Scientist: The target is an RGS domain-containing protein from Hemiptera: MSCIPCVVEGDGCSIPLEDFDRWTDNLHHVIESRDGRRYFREFLTSRFLEESAAALEFWERAELMLRTPHQGHSKGHGRTASVQSMRLHKEAKDLVEMAEDKMNFDLAQMRCLYEAIQSGREDKIRTTFQEAMQSACELLNDDYQLFRQHLLRQRRLLHEKR

The starting nanobody, numbered sequentially along its chain, is: QVQLQESGGGLVQPGGSLRLSCAASGSIGSSRPLGWYRQVPGKERELVATIIFPDLKLFADSARGRFTISRGNAKNTVYLQMNNLKPEDTAVYYCWSEDIGRGYRETWGQGTQVTVSS

Co-folded model of the target and the binder:
């Protein structure tokens, strides 16, 4: 936790030029950035692009779920390991429901997700969701271009005389 | 439908400060750009500062470091704090917004005069 976002009150806060350039360069720079994802979500919501908003939420929640260490690898006794496994399986089920209800994954991806949660195997769930995160990014490409053009428009307005 | 009303303009000495306010008469939502243009008589309008999304702020080079922009909580209000004012900041300042969901339809306030003079 080494970076403080631009929260300078009263002094004129602006996005760093580097962040603006990165976010208008490609989608992955937006998704890797907490602020990038937050602004992209606001854009998607304001334009009623609900399928893409769900895809972004899926990506974020899956990334968080997968970031949790494998508890079974380090040790396997005690209530803590069981609770972590139950939380992972519950989140995975919730994410598959969201994908079914709100997103446009193809049939093959949805089948892989169903099979992973039915297996009950944590390693299969982790591998399948890593693949699904990539699929979620692909679903975002078109609406990212709208977001990119919106940001570039705001920069153009700063340089136009009207 | 939305209407914008500016206030806070006036006469100030060089190096002084002013705070402009803009109140919207209807709901704008947090994602709609809100900002400030200025116009010197006989010249075209130029964007000075804007907030897009809840807290993403962009500034013209002439304003960077001297002006700040903020949005009131639970209110459809935007503020422009102008510090270290210079004679070249003299202009009519217009509140401005656009609706990205309606083809970037623009809304303009009536303007408020800022004069920086010794």

Colleague: All structures and effects here are computed predictions, with no experimental confirmation.

Scientist: What does P33F do? The binder's Pro33, in CDR1, only grazes the target's His150 and Gln154.

Colleague: It is predicted to be severely damaging. No reliable complex emerges, perhaps because the bulky ring has too little room.

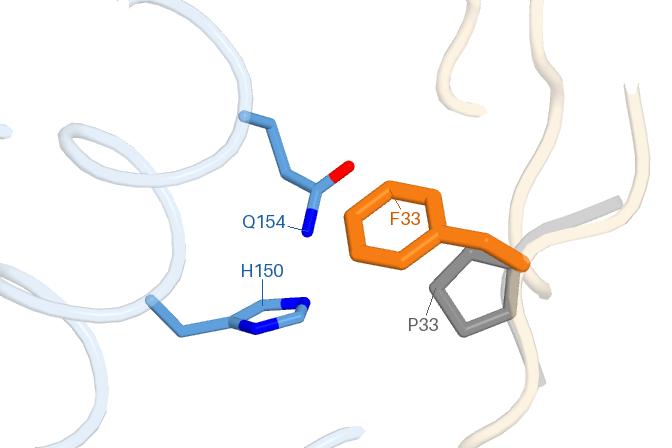
P33F overlaid on the parent pose near His150 and Gln154, with the old side chain gray, the new one orange and target residues blue. These views use one predicted model apiece and draw its polar contacts as dashes; the discussion ignores those that don't recur across predictions.

Scientist: And L58Y in CDR2, where leucine rests against the target's Gln154 and Leu158?

Colleague: This mutant is also predicted to be highly damaging, and its placement is uncertain. Tyrosine may be too large or too polar for the spot.

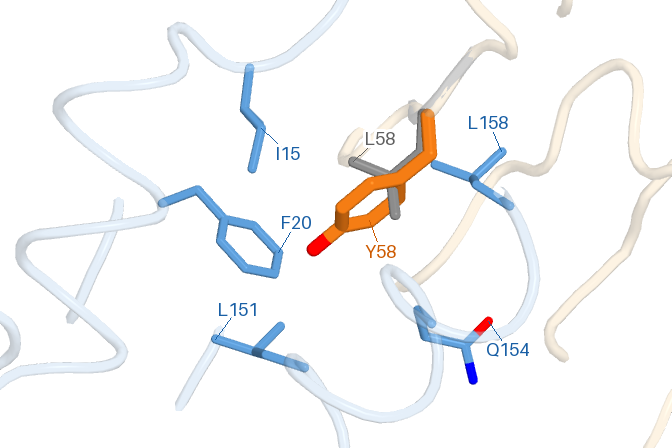
L58Y overlaid on the parent pose, with the target's Phe20, Gln154 and Leu158.

Scientist: Gly101 in CDR3 just brushes the target's Arg47. What about G101L?

Colleague: That is predicted to be tolerated, with no clear gain, so the parent sequence stays. Leucine packs against Arg47, and a few contacts appear elsewhere, including a hydrogen bond from the binder's Ser31 to the target's Ser46. Extra contact evidently need not improve a design.

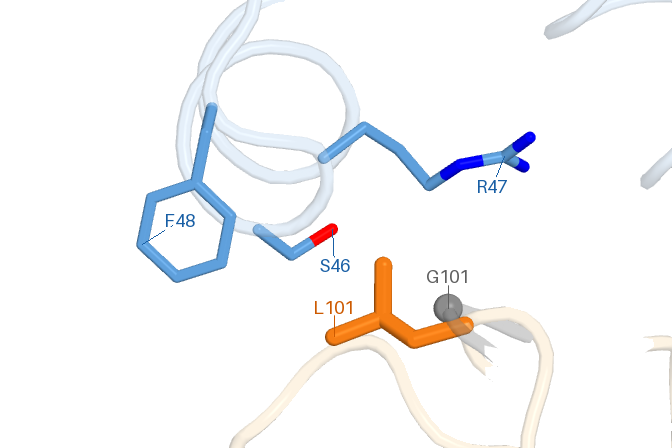
G101L beside the target's Ser46, Arg47 and Phe48.

Scientist: Suppose P33L comes with I52T. Pro33 lightly touches the target's His150 and Gln154, and Ile52 in CDR2 packs against Gln154.

Colleague: Together they are predicted to be damaging. The binder shifts, with Leu33 against the target's Arg153 and Gln154, and Thr52 hydrogen bonding to Gln154 and, through a backbone contact, Arg47. The binder's Glu46 loses its salt bridge to Lys161, Leu56 leaves the target's Tyr39, and Asp55 approaches the like-charged Glu42. Those costs may outweigh the new bonds, but neither change can be blamed alone.

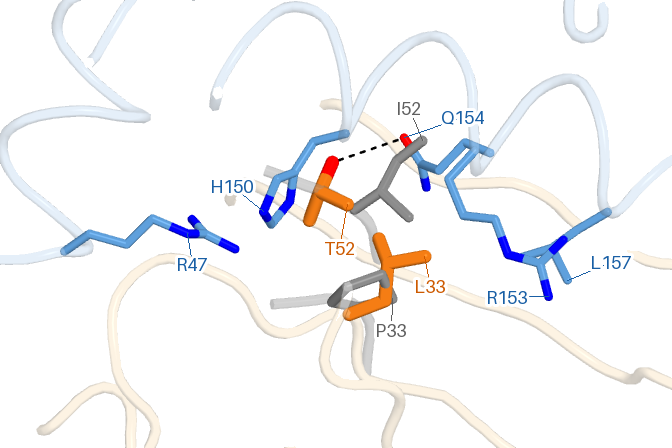
P33L and I52T with the old binder overlaid on the new pose, near the target's Arg47, His150, Arg153 and Gln154.

Scientist: How does L56P fare? This CDR2 leucine lies against the target's Ile15 and Tyr39.

Colleague: The change is predicted to be very damaging, leaving no dependable pose. Leucine's hydrophobic packing probably matters, and proline could also distort the loop.

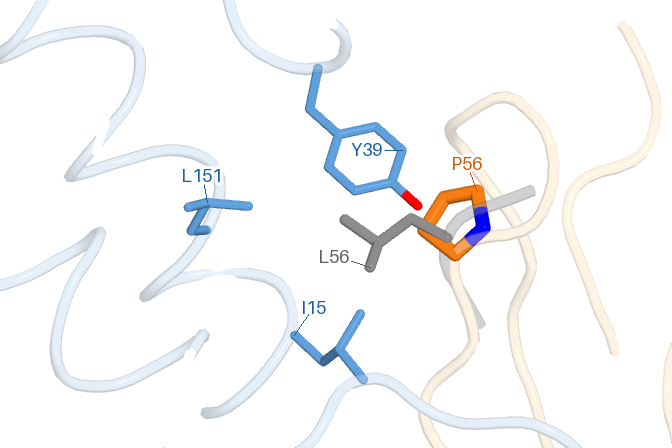
L56P overlaid on the parent pose, with the target's Ile15, Tyr39 and Leu151.

Scientist: Glu98 in CDR3 forms a salt bridge with the target's Arg153 and a hydrogen bond with Gln154. What happens with E98K?

Colleague: Reversing the charge is predicted to be severely damaging. The binder finds no convincing position, plausibly because attraction to Arg153 becomes repulsion.

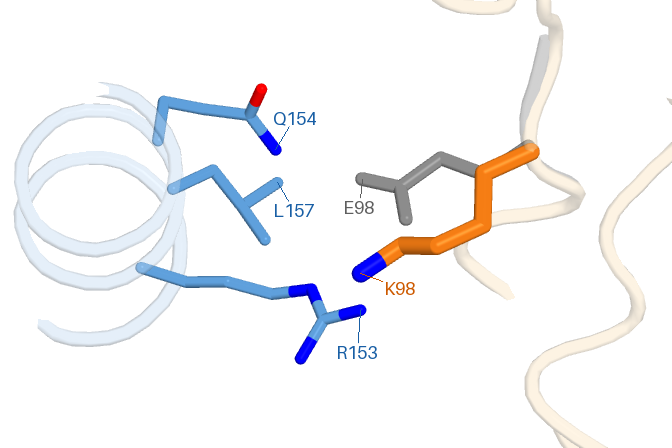
E98K overlaid on the parent pose, with the target's Arg153, Gln154 and Leu157.

Scientist: What about P54E in CDR2, where proline sits against the target's Glu42?

Colleague: It is predicted to be advantageous, and this mutant becomes the parent sequence. Glu54 makes a backbone hydrogen bond with Glu42, although two negative charges now lie close together. Unlike proline, glutamate has a backbone NH to donate, so the benefit may come from removing proline more than from adding an acid.

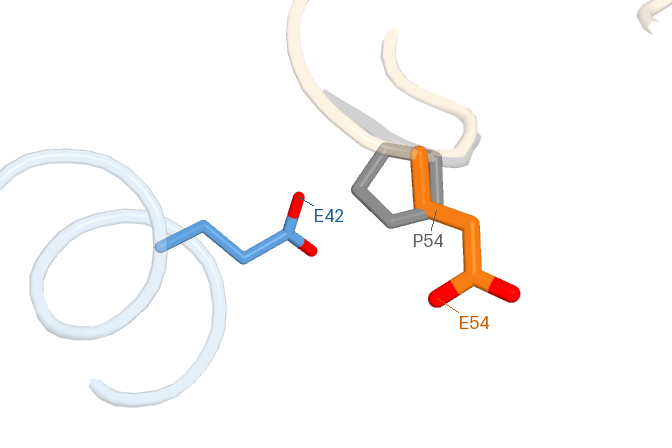
P54E beside the target's Glu42.

Scientist: In this parent sequence, Pro33 packs against the target's His150 and Gln154. How does P33A compare?

Colleague: Alanine is predicted to be tolerated, without an advantage, so it is not kept. It only grazes Gln154, suggesting that proline's packing contributes little and a small residue suffices.

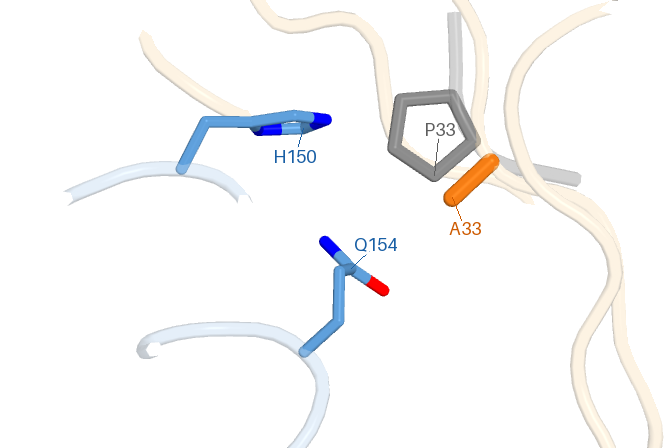
P33A near the target's His150 and Gln154.

Scientist: Take D55I with L56K. In CDR2, Asp55 has a salt bridge to the target's Arg38 and a hydrogen bond to Tyr39, and both old residues pack against Tyr39.

Colleague: The pair is predicted to be highly damaging, with no trustworthy complex. Isoleucine cannot make aspartate's polar bonds, and lysine puts a charge where leucine was. Either could be responsible.

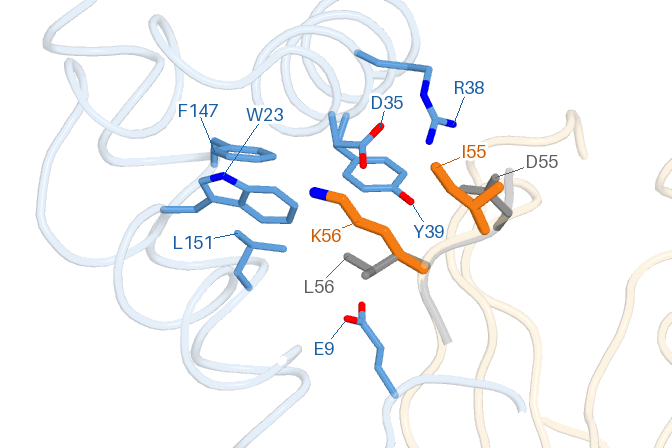
D55I and L56K overlaid on the parent pose, with the target's Trp23, Arg38 and Tyr39.

Scientist: And S31T with Y104V? Ser31 in CDR1 touches the target's Ser46, while Tyr104 in CDR3 leans on Arg153.

Colleague: These are predicted to be tolerated, leaving the design about level and the parent sequence unchanged. Thr31 hydrogen bonds to Ser46 and reaches the target's Glu42, and Val104 still meets Arg153, but the binder's Ile100 loses contact with Phe43. Gains and losses may cancel.

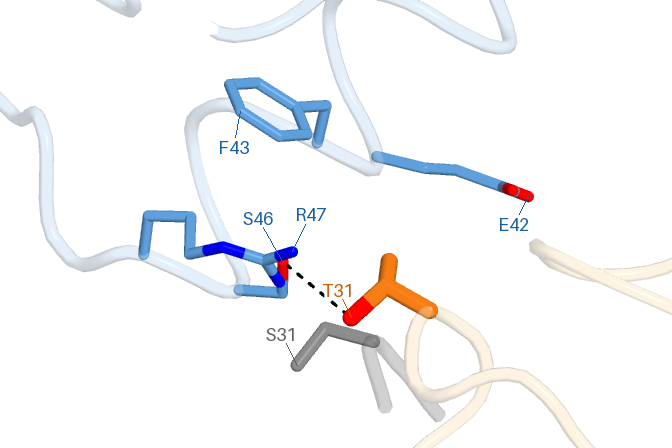
S31T with the target's Glu42, Phe43, Ser46 and Arg47.

Scientist: Leu58 now contacts the target's Phe20, Gln154 and Leu158. What does L58N do?

Colleague: Asparagine is predicted to be very damaging, and the pose becomes unreliable. Since it is close to leucine in size, bulk alone cannot explain both this and tyrosine. The patch seems to need a nonpolar side chain of leucine's shape.

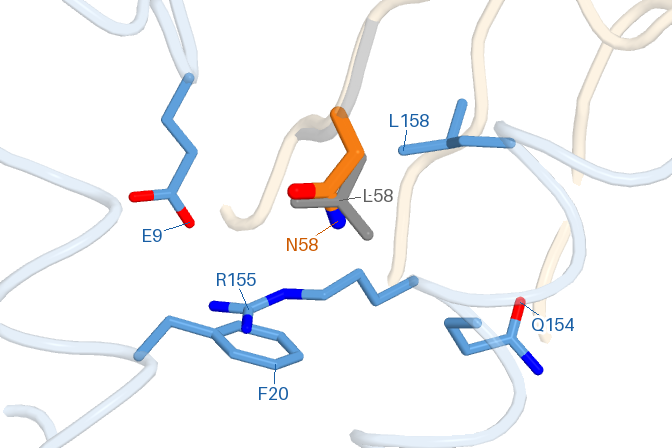
L58N overlaid on the parent pose, with the target's Phe20, Gln154 and Leu158.

Scientist: How about S30V with Y104Q? Ser30 in CDR1 skims the target's Glu42, and Tyr104 packs against Arg153.

Colleague: The combination is predicted to be essentially neutral and is not carried forward. Val30 remains peripheral, Gln104 packs against and hydrogen bonds to Arg153, and the binder's Ile100 gains a backbone hydrogen bond with Arg47. Both paired changes suggest that an aromatic ring at 104 is dispensable.

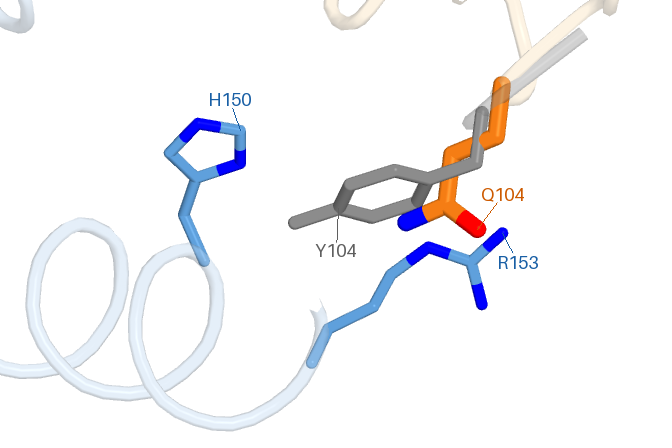
Y104Q near the target's His150 and Arg153.

Scientist: Consider P33T with I100M. Pro33 rests on the target's His150 and Gln154, and Ile100 in CDR3 on Phe43, Arg47 and His150.

Colleague: This mutant is predicted to be advantageous, and both changes enter the parent sequence. Thr33 touches its neighbors only lightly, Met100 keeps isoleucine's partners, and the binder's Tyr104 gains packing against His150. Flexible methionine may fit better, but the contacts explain little, and neither change can take the credit alone.

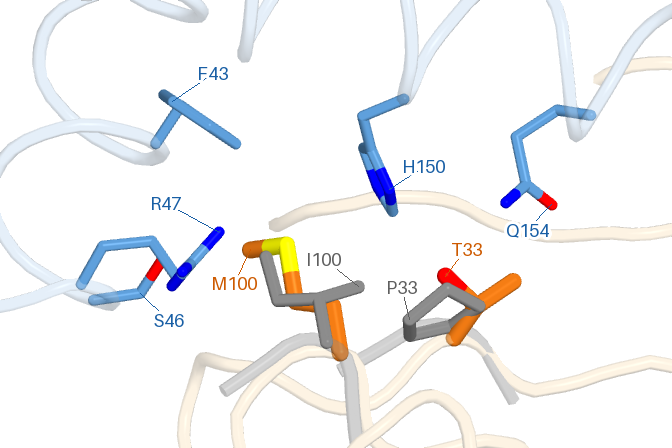
P33T and I100M with the target's Phe43, Arg47, His150 and Gln154.

Scientist: What comes of L56R, given that Leu56 packs against the target's Tyr39?

Colleague: The effect is predicted to be severely damaging, with no credible pose. Alongside the proline and lysine mutants, this suggests that the site depends on leucine's hydrophobic fit.

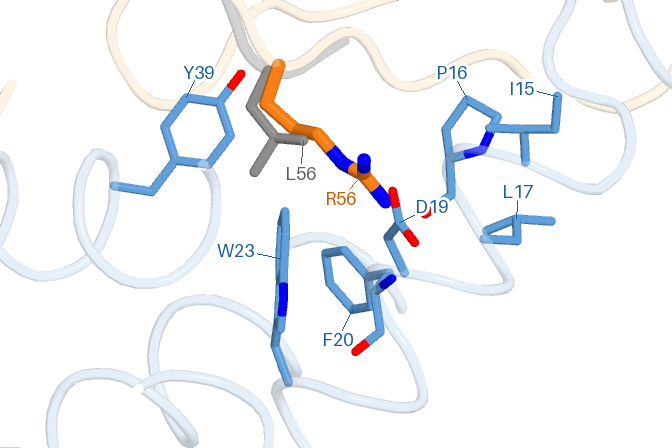
L56R overlaid on the parent pose, with the target's Ile15, Phe20, Trp23 and Tyr39.

Scientist: And E98P? Glu98 still packs and pairs with the target's Arg153 and hydrogen bonds to Gln154.

Colleague: Proline is predicted to be damaging here. It makes no stable target contact, and the binder's Met100 loses Phe43, Arg47 and His150. As with lysine, the salt bridge is no longer possible, and proline may also reshape CDR3.

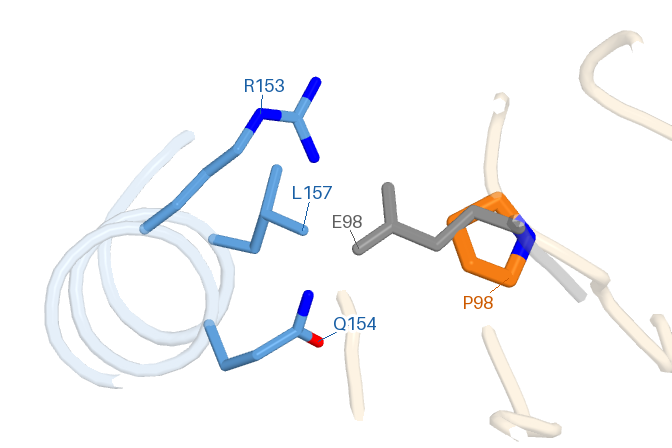
E98P near the target's Arg153, Gln154 and Leu157.

Scientist: Which design is best overall?

Colleague: The one carrying P33T, P54E and I100M, which is predicted to be far better than the start and has a confidently modelled interface: QVQLQESGGGLVQPGGSLRLSCAASGSIGSSRTLGWYRQVPGKERELVATIIFEDLKLFADSARGRFTISRGNAKNTVYLQMNNLKPEDTAVYYCWSEDMGRGYRETWGQGTQVTVSS

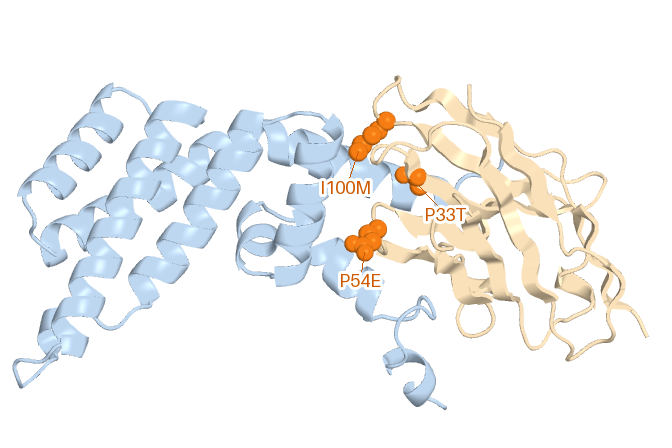
The final complex, with the target pale blue, the binder pale orange and the changed side chains as orange spheres.

Scientist: What does this target want from a binder?

Colleague: The predictions favor hydrophobic packing on its helices, anchored by acids facing its arginines. That means binder leucines at 56 and 58, against Tyr39 and the Phe20 and Leu158 patch, and Glu98 opposite Arg153 and Gln154. Asp55 pairs with Arg38, though it is never changed alone. The binder's Phe53 lies among Tyr39, Phe43 and Phe147, its Leu47 and Trp96 cover Leu157, and its Tyr37, Arg45 and Glu106 hold Arg162, but no mutant tests these.

They also favor glutamate over proline at binder position 54, possibly for its backbone hydrogen bond, and a small residue at 33, with threonine there accompanied by methionine at 100. Positions 30, 31, 101 and 104 appear more forgiving. They disfavor bulk at 33, proline or positive charge at 56 and 98, and tyrosine or asparagine at 58.